# Fitting a helical minibinder to a SnoaL-like enzyme

How do two helices grip a surface made largely of β-strands, where oily and aromatic side chains lie beside charged ones? Covering the oily groups is favorable, but stripping water from a charge is costly unless it finds a partner. Our site belongs to a putative SnoaL-like aldol condensation-catalyzing enzyme from Eubacteriales.

Target: MTNKEVVAAMYKEFFNDHDVNAALKYVREDYIQHNPGVTQGRAGLMEGFAKKFEVDPTFHLEIKMMIEDGDMIAVYLKNVDPEGNTKCRVVDIYRMEDGKLAEHWDVLQPC

Starting 87-residue minibinder: GKFLLAAIKTKAGARRSGRRLFRQMVRLFRRLARVRAQLARAIRRYGSRSRRARALQRRQARLTRRIQRLVYRLIAIADKLVLLDKQ

Predicted structure:
């Protein structure tokens, strides 16, 4: 799989199918998170989103653009409601390592 | 260079501008990571109210604001690409 294909699969399976175990396939165990107050590592990502999907079972992201430069990928996406209306816009930035997500930054556009 | 959304007329131009902005964002994110590490060390050594820590906090804030501006530009380019695809 290319790095873009891994990222797209992560959005489909983890973020949109709400299958936190997809991270075992696509995310490094030592995953580095730069959002303050978020638990580090792959386990922290899985635990945090398991809770988020329980609270919001309609959580859904639409990828609008993906830009790759070497080991770095930017994803511009929209968080949408069940009717497809935009709740907010997000840019996710990933560093890829050995075909997996290794490090993450995000920038939220206020809703 | 000055960002001019109105000057972007084609899908190829939008993609070129997006790649340029993304490269700039990557450089800023890596710089921000270094500043955050320096800040954590300064807080441990000198305290969060020290001159060193306060200077690093201001640098962190400036980098964050610069990154936010680039994100808004990438969003604008992405929206432009959707419009150009409908033509």

Every structure and binding verdict here is computed, not measured. Each mutant carries substitutions in the binder and is compared with the baseline, the best design so far.

## 1. Phe22→His

Q: Binder Phe22, on helix 1, nestles among target Ile67, Glu68, Asp69, Met72, Ile73 and Ala74. Does the Phe22→His mutant bind more tightly than the baseline?

A: No; predicted binding is weaker. The mutant cannot be placed reliably, but polar histidine probably covers this largely oily patch less well.

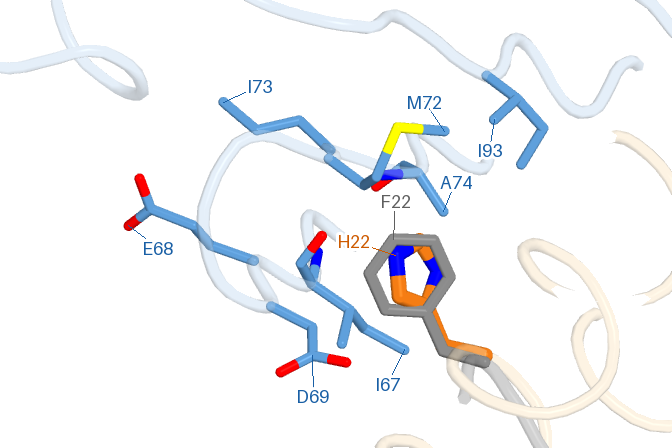
Phe22→His overlaid on the baseline pose, with the old side chain gray, the new one orange, and target residues including Ile67 and Met72 blue. Dashes in these pictures mark polar contacts in a single prediction; only those that persist from model to model count as bonds in the text.

## 2. Asp79→Thr

Q: On helix 2, binder Asp79 hydrogen-bonds to target Tyr76 and forms a salt bridge with target Arg89. Does binding survive Asp79→Thr intact?

A: Yes, predicted binding holds, though the pose is uncertain. The negative charge may be dispensable. A tie leaves the baseline as it is.

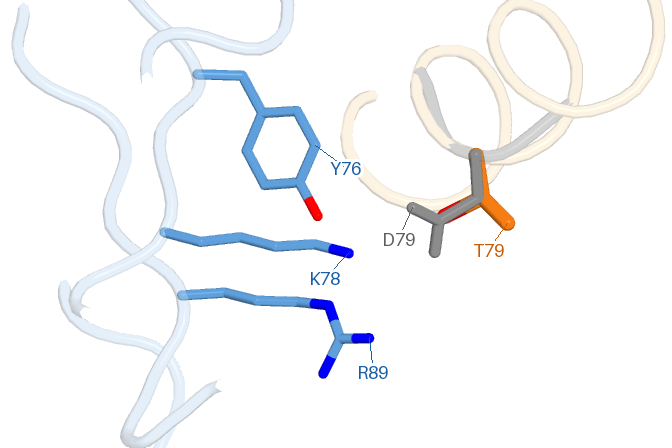
Asp79→Thr overlaid on the baseline pose, beside target Tyr76, Lys78 and Arg89.

## 3. Tyr72→Met

Q: Binder Tyr72, on helix 2, has no consistent target partner. Is Tyr72→Met a gain, a loss or neutral?

A: Neutral, by prediction. Methionine finds no partner either, and binder Asp79 loses its hydrogen bond to target Tyr76 at no evident cost.

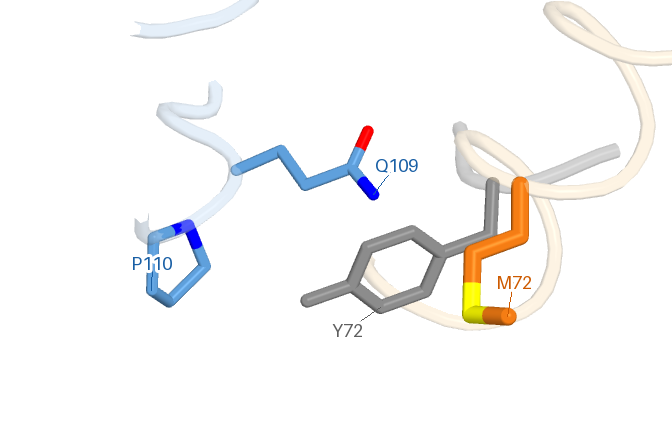
Tyr72→Met with target Gln109 and Pro110.

## 4. Val26→Leu/Tyr72→His

Q: Binder Val26, on helix 1, rests on target Met72, while binder Tyr72 is unengaged. Does Val26→Leu/Tyr72→His gain or lose affinity?

A: Neither; computed affinity is about the same. Leucine meets the same methionine and histidine stays unengaged, so the extra carbon apparently buys nothing.

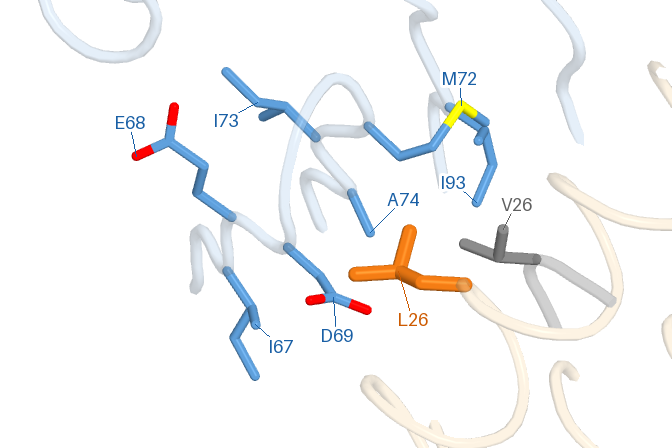
Val26→Leu with target Met72 and its neighbors.

## 5. Arg30→Gly

Q: Binder Arg30, on helix 1, forms a salt bridge with target Asp71. Does Arg30→Gly tighten binding?

A: No; modelled binding weakens, and no dependable pose emerges. Glycine removes the charge and tends to destabilize helices, and either effect could be responsible.

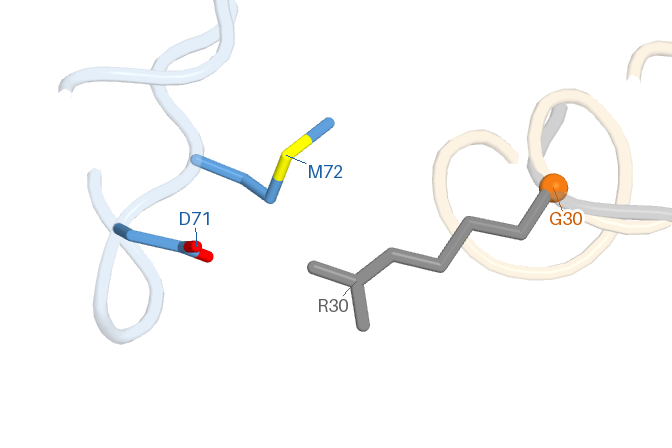
Arg30→Gly overlaid on the baseline pose, near target Asp71 and Met72.

## 6. Tyr72→His

Q: Back to binder Tyr72, which lacks a lasting contact. Does binding survive Tyr72→His on its own?

A: Yes, it is predicted to stay intact. Histidine also lacks a partner, and a new hydrogen bond from binder Arg36 to target His34 brings no clear benefit.

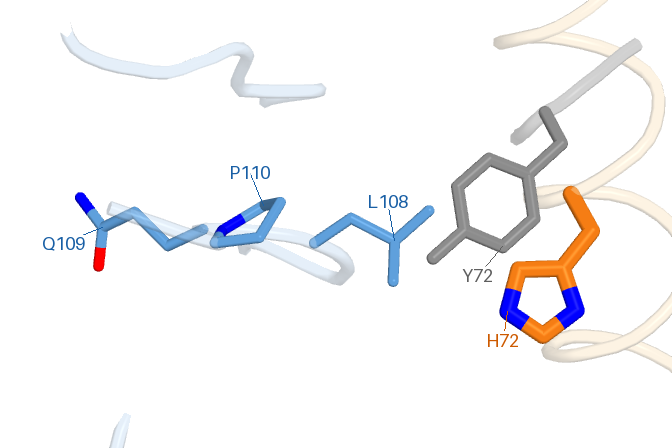
Tyr72→His with target Leu108, Gln109 and Pro110.

## 7. Arg19→Asn

Q: Binder Arg19, on helix 1, grazes target Ile67. How would you label Arg19→Asn: gain, loss or neutral?

A: The prediction is neutral. Asparagine brushes the same residue, while binder Phe22 loses touch with target Glu68. Both contacts probably contribute little here.

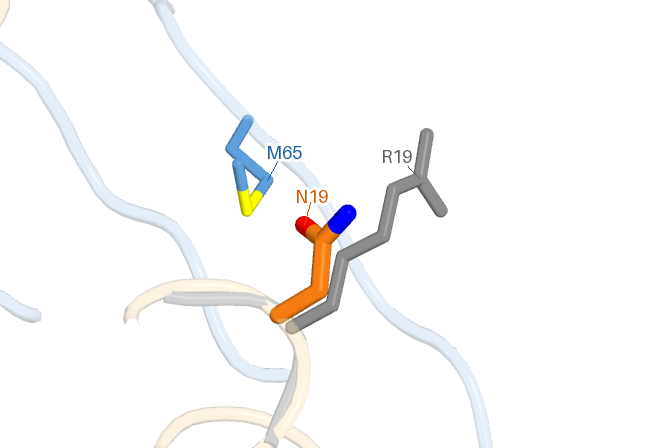
Arg19→Asn with target Met65, the old binder overlaid on the new pose.

## 8. Val71→Arg

Q: Binder Val71, on helix 2, lies against target Val91 and Val107. Does affinity rise or fall with Val71→Arg?

A: Neither, as modelled. Arginine instead leans on target Leu108 and hydrogen-bonds to its backbone, while binder Met25 leaves target Ile93. The new contacts may offset those lost.

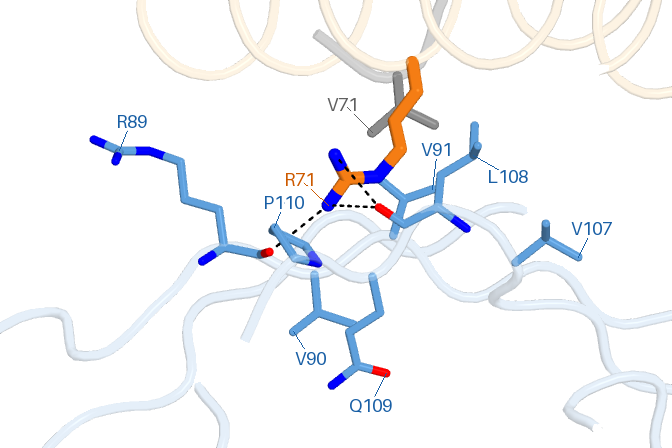
Val71→Arg with target Val91, Val107 and Leu108.

## 9. Arg23→Lys/Asp79→Leu

Q: Binder Arg23, on helix 1, pairs its charge with target Asp69, and binder Asp79 engages target Tyr76 and Arg89. Does Arg23→Lys/Asp79→Leu bind more tightly?

A: No; binding is predicted to weaken, with the pose unresolved. Leucine cannot replace aspartate's hydrogen bonding, and lysine may pair less well than arginine, but we cannot divide the blame.

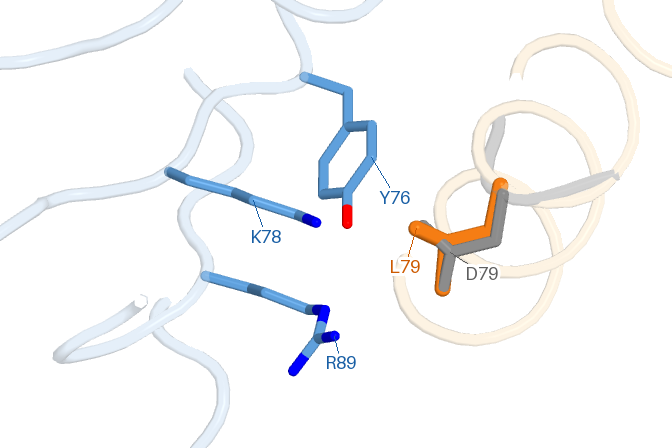
Asp79→Leu overlaid on the baseline pose, beside target Tyr76, Lys78 and Arg89.

## 10. Ile75→Phe

Q: Binder Ile75, on helix 2, touches target Tyr76, Val91 and Gln109. Does binding come through Ile75→Phe intact?

A: Yes, computed binding is essentially unchanged. The ring keeps those partners and adds target Arg89, but binder Met25 loses target Ile93, perhaps cancelling any benefit.

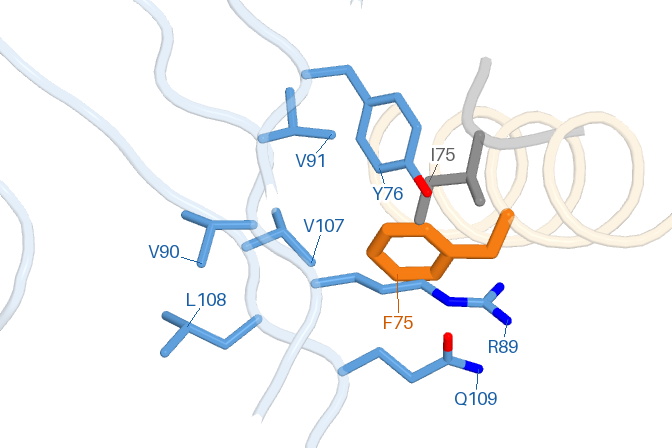
Ile75→Phe with target Tyr76, Arg89, Val91 and Gln109.

## 11. Ala33→Gln/Asp79→Gln

Q: Binder Ala33, on helix 1, has no regular contact, whereas binder Asp79 bonds with target Tyr76 and Arg89. Is Ala33→Gln/Asp79→Gln a gain, a loss or neutral?

A: A predicted loss, without a trustworthy pose. Threonine is tolerated at binder position 79, so lost charge alone is an unlikely explanation. Glutamine's length at either position might matter.

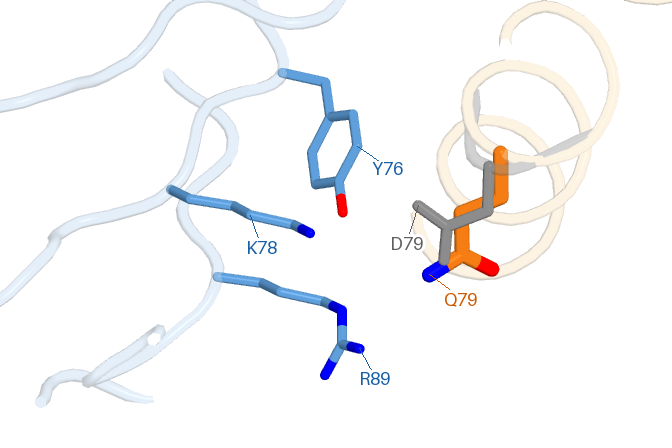
Asp79→Gln with target Tyr76, Lys78 and Arg89.

## 12. Leu74→His

Q: Binder Leu74, on helix 2, only skims target Met65 and Ile67. Does Leu74→His gain or lose affinity?

A: Neither; expected affinity stays level. Histidine contacts target Ile67 and Tyr76, hydrogen-bonding to the latter. That tyrosine loses its contact with binder Ala78 and its hydrogen bond with binder Asp79, suggesting an even trade.

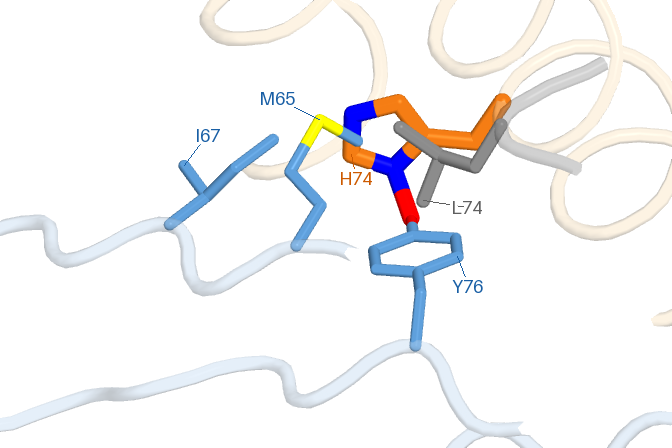
Leu74→His with target Met65, Ile67 and Tyr76.

## 13. Met25→Trp

Q: Binder Met25, on helix 1, sits against target Ile93. Does Met25→Trp bind more tightly than the baseline?

A: No, predicted binding is essentially unchanged. Tryptophan adds target Met72 and the pose shifts. Binder Arg19 and Leu81 gain packing, but binder Phe29 loses target Ile93 and binder Val71 loses target Val91. The bulk seems merely to redistribute contact.

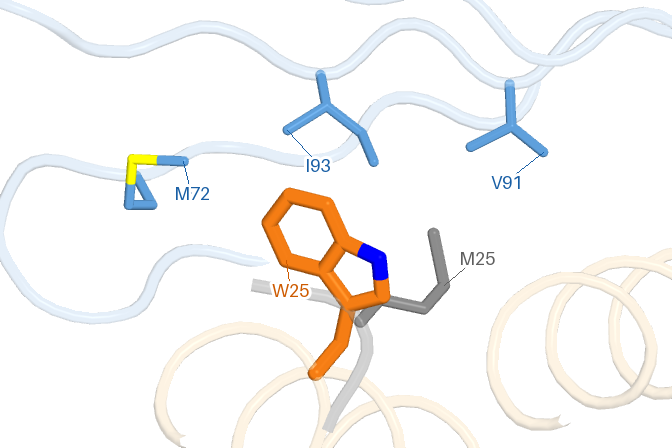
Met25→Trp with target Met72, Val91 and Ile93.

## 14. Phe29→Thr

Q: Binder Phe29, on helix 1, covers target Ile93 and Trp105. Does binding survive Phe29→Thr?

A: Yes, intact in the prediction. Threonine keeps target Trp105 and exchanges target Ile93 for Met72, so a ring appears optional here.

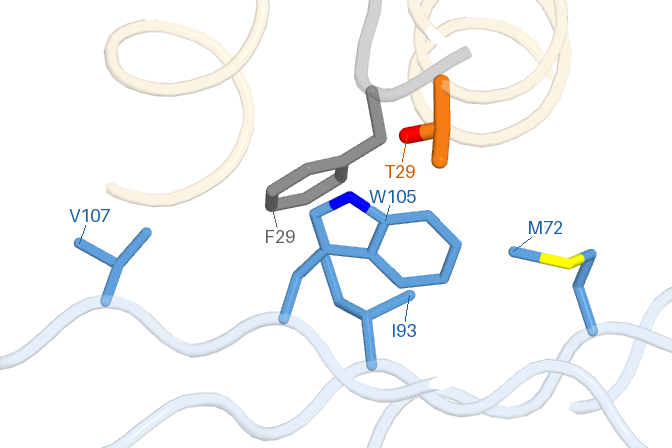
Phe29→Thr with target Met72, Ile93, Trp105 and Val107.

## 15. Ile75→Lys

Q: Recall that binder Ile75 meets target Tyr76, Val91 and Gln109. Which label fits Ile75→Lys: gain, loss or neutral?

A: Neutral, as computed. Lysine lies along target Val91 and Val107 and hydrogen-bonds to target Gln109. Its hydrocarbon stem plausibly stands in for isoleucine.

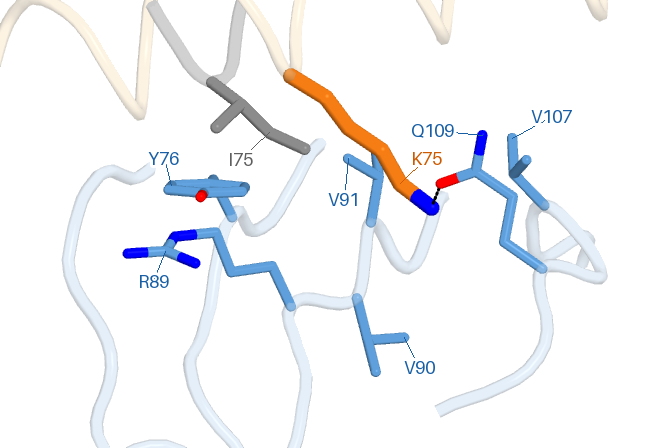
Ile75→Lys with target Val91, Val107 and Gln109.

## 16. Arg19→Val/Ala78→Val

Q: Binder Arg19 brushes target Ile67, and binder Ala78, on helix 2, touches target Tyr76. Does Arg19→Val/Ala78→Val gain or lose affinity?

A: Neither; modelled affinity hardly moves. The valines pack against those same partners, and binder Arg36 hydrogen-bonds to target His34. Binder Phe22 and Met25 shed contacts, however, which may balance the gains.

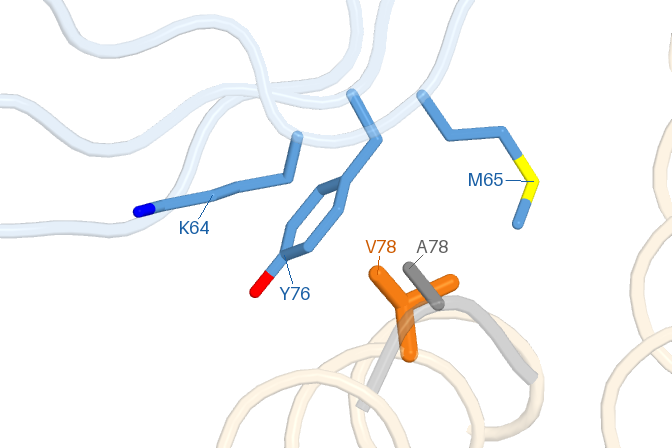
Ala78→Val with target Lys64, Met65 and Tyr76.

## 17. Ile77→Val/Ala78→Gly

Q: Binder Ile77, on helix 2, has no stable partner, while its neighbor Ala78 rests on target Tyr76. Does Ile77→Val/Ala78→Gly bind more tightly than the baseline, still our starting design?

A: Yes, far more tightly by prediction, and both substitutions enter the baseline. Both new residues just graze target Met65, and the glycine also target Tyr76. Firmer packing appears elsewhere: binder Arg19, Leu74 and Asp79 settle on target Ile67, Met65 and Tyr76, respectively. Smaller side chains may let the helix sit closer, though neither substitution can be credited alone.

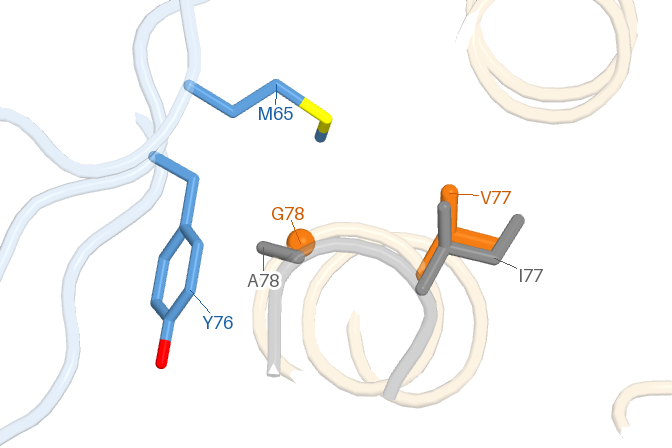
Ile77→Val/Ala78→Gly with target Met65 and Tyr76.

## 18. Leu74→Phe

Q: Binder Leu74 now lies against target Met65, Ile67 and Val91. Does binding survive Leu74→Phe intact?

A: Yes, and predicted binding improves greatly, making this the baseline. Phenylalanine keeps those partners and reaches target Ala74 and Tyr76. Binder Arg15, Arg23 and Val77 gain contacts, although binder Asp79 loses its salt bridge to target Arg89. A broad nonpolar ring probably fills this patch better than leucine. Histidine, neutral on the earlier baseline, is smaller and more polar.

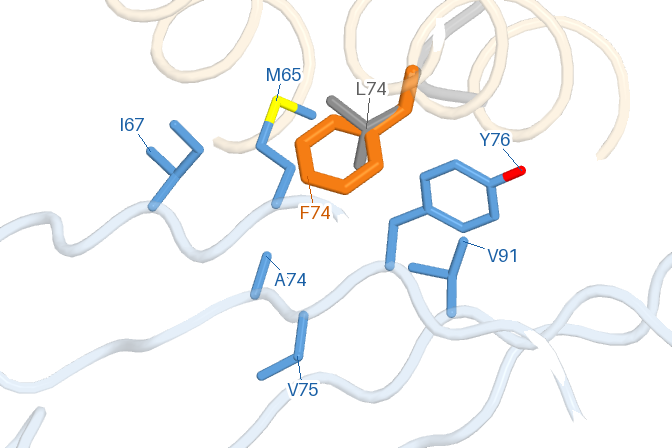
Leu74→Phe with target Met65, Ile67, Ala74, Tyr76 and Val91.

## 19. Val71→Ala

Q: Binder Val71 still touches target Val91 and Val107. Is Val71→Ala a gain, a loss or neutral?

A: A predicted gain, and it is kept. Alanine retains both partners, and binder Met25 reaches target Val91, while binder Arg15 leaves target Ile67. Trimming may ease the fit, whereas arginine, neutral on the earlier baseline, reaches to a different partner.

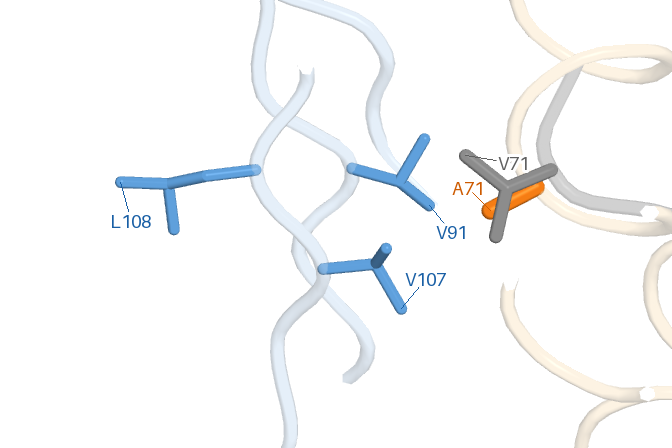
Val71→Ala with target Val91, Val107 and Leu108.

## What this target wants

The best design is mutant 19, carrying Val71→Ala/Leu74→Phe/Ile77→Val/Ala78→Gly. It is predicted to bind far better than the start, with a confidently modelled interface.

Final sequence: GKFLLAAIKTKAGARRSGRRLFRQMVRLFRRLARVRAQLARAIRRYGSRSRRARALQRRQARLTRRIQRLAYRFIAVGDKLVLLDKQ

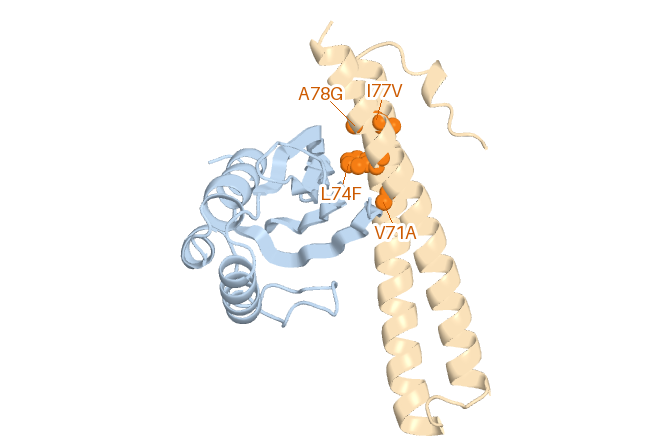
The final complex, with the target pale blue, the binder pale orange and side chains that differ from the start as orange spheres.

The predictions favor a nonpolar ring on each helix: binder Phe22 over target Ile67, Met72 and Ile93, and binder Phe74 over target Met65, Tyr76 and Val91. Around the second ring they favor small side chains, namely binder Ala71 and the jointly tested Val77 and Gly78.

Binder Met25, Val26, Phe29 and Ile75 extend the oily surface, and each tolerates the replacements tried in the starting design, as do binder positions 19 and 72. Among polar contacts, the final model pairs binder Arg23 with target Asp69 and binder Asp79 with target Tyr76.

The predictions argue against histidine at binder position 22, glycine at 30, and the combinations Arg23→Lys/Asp79→Leu and Ala33→Gln/Asp79→Gln. An added hydrogen bond or extra bulk often just trades one contact for another. What they favor is a broad hydrophobic face, with side chains small enough in the right places to let it settle against the strands.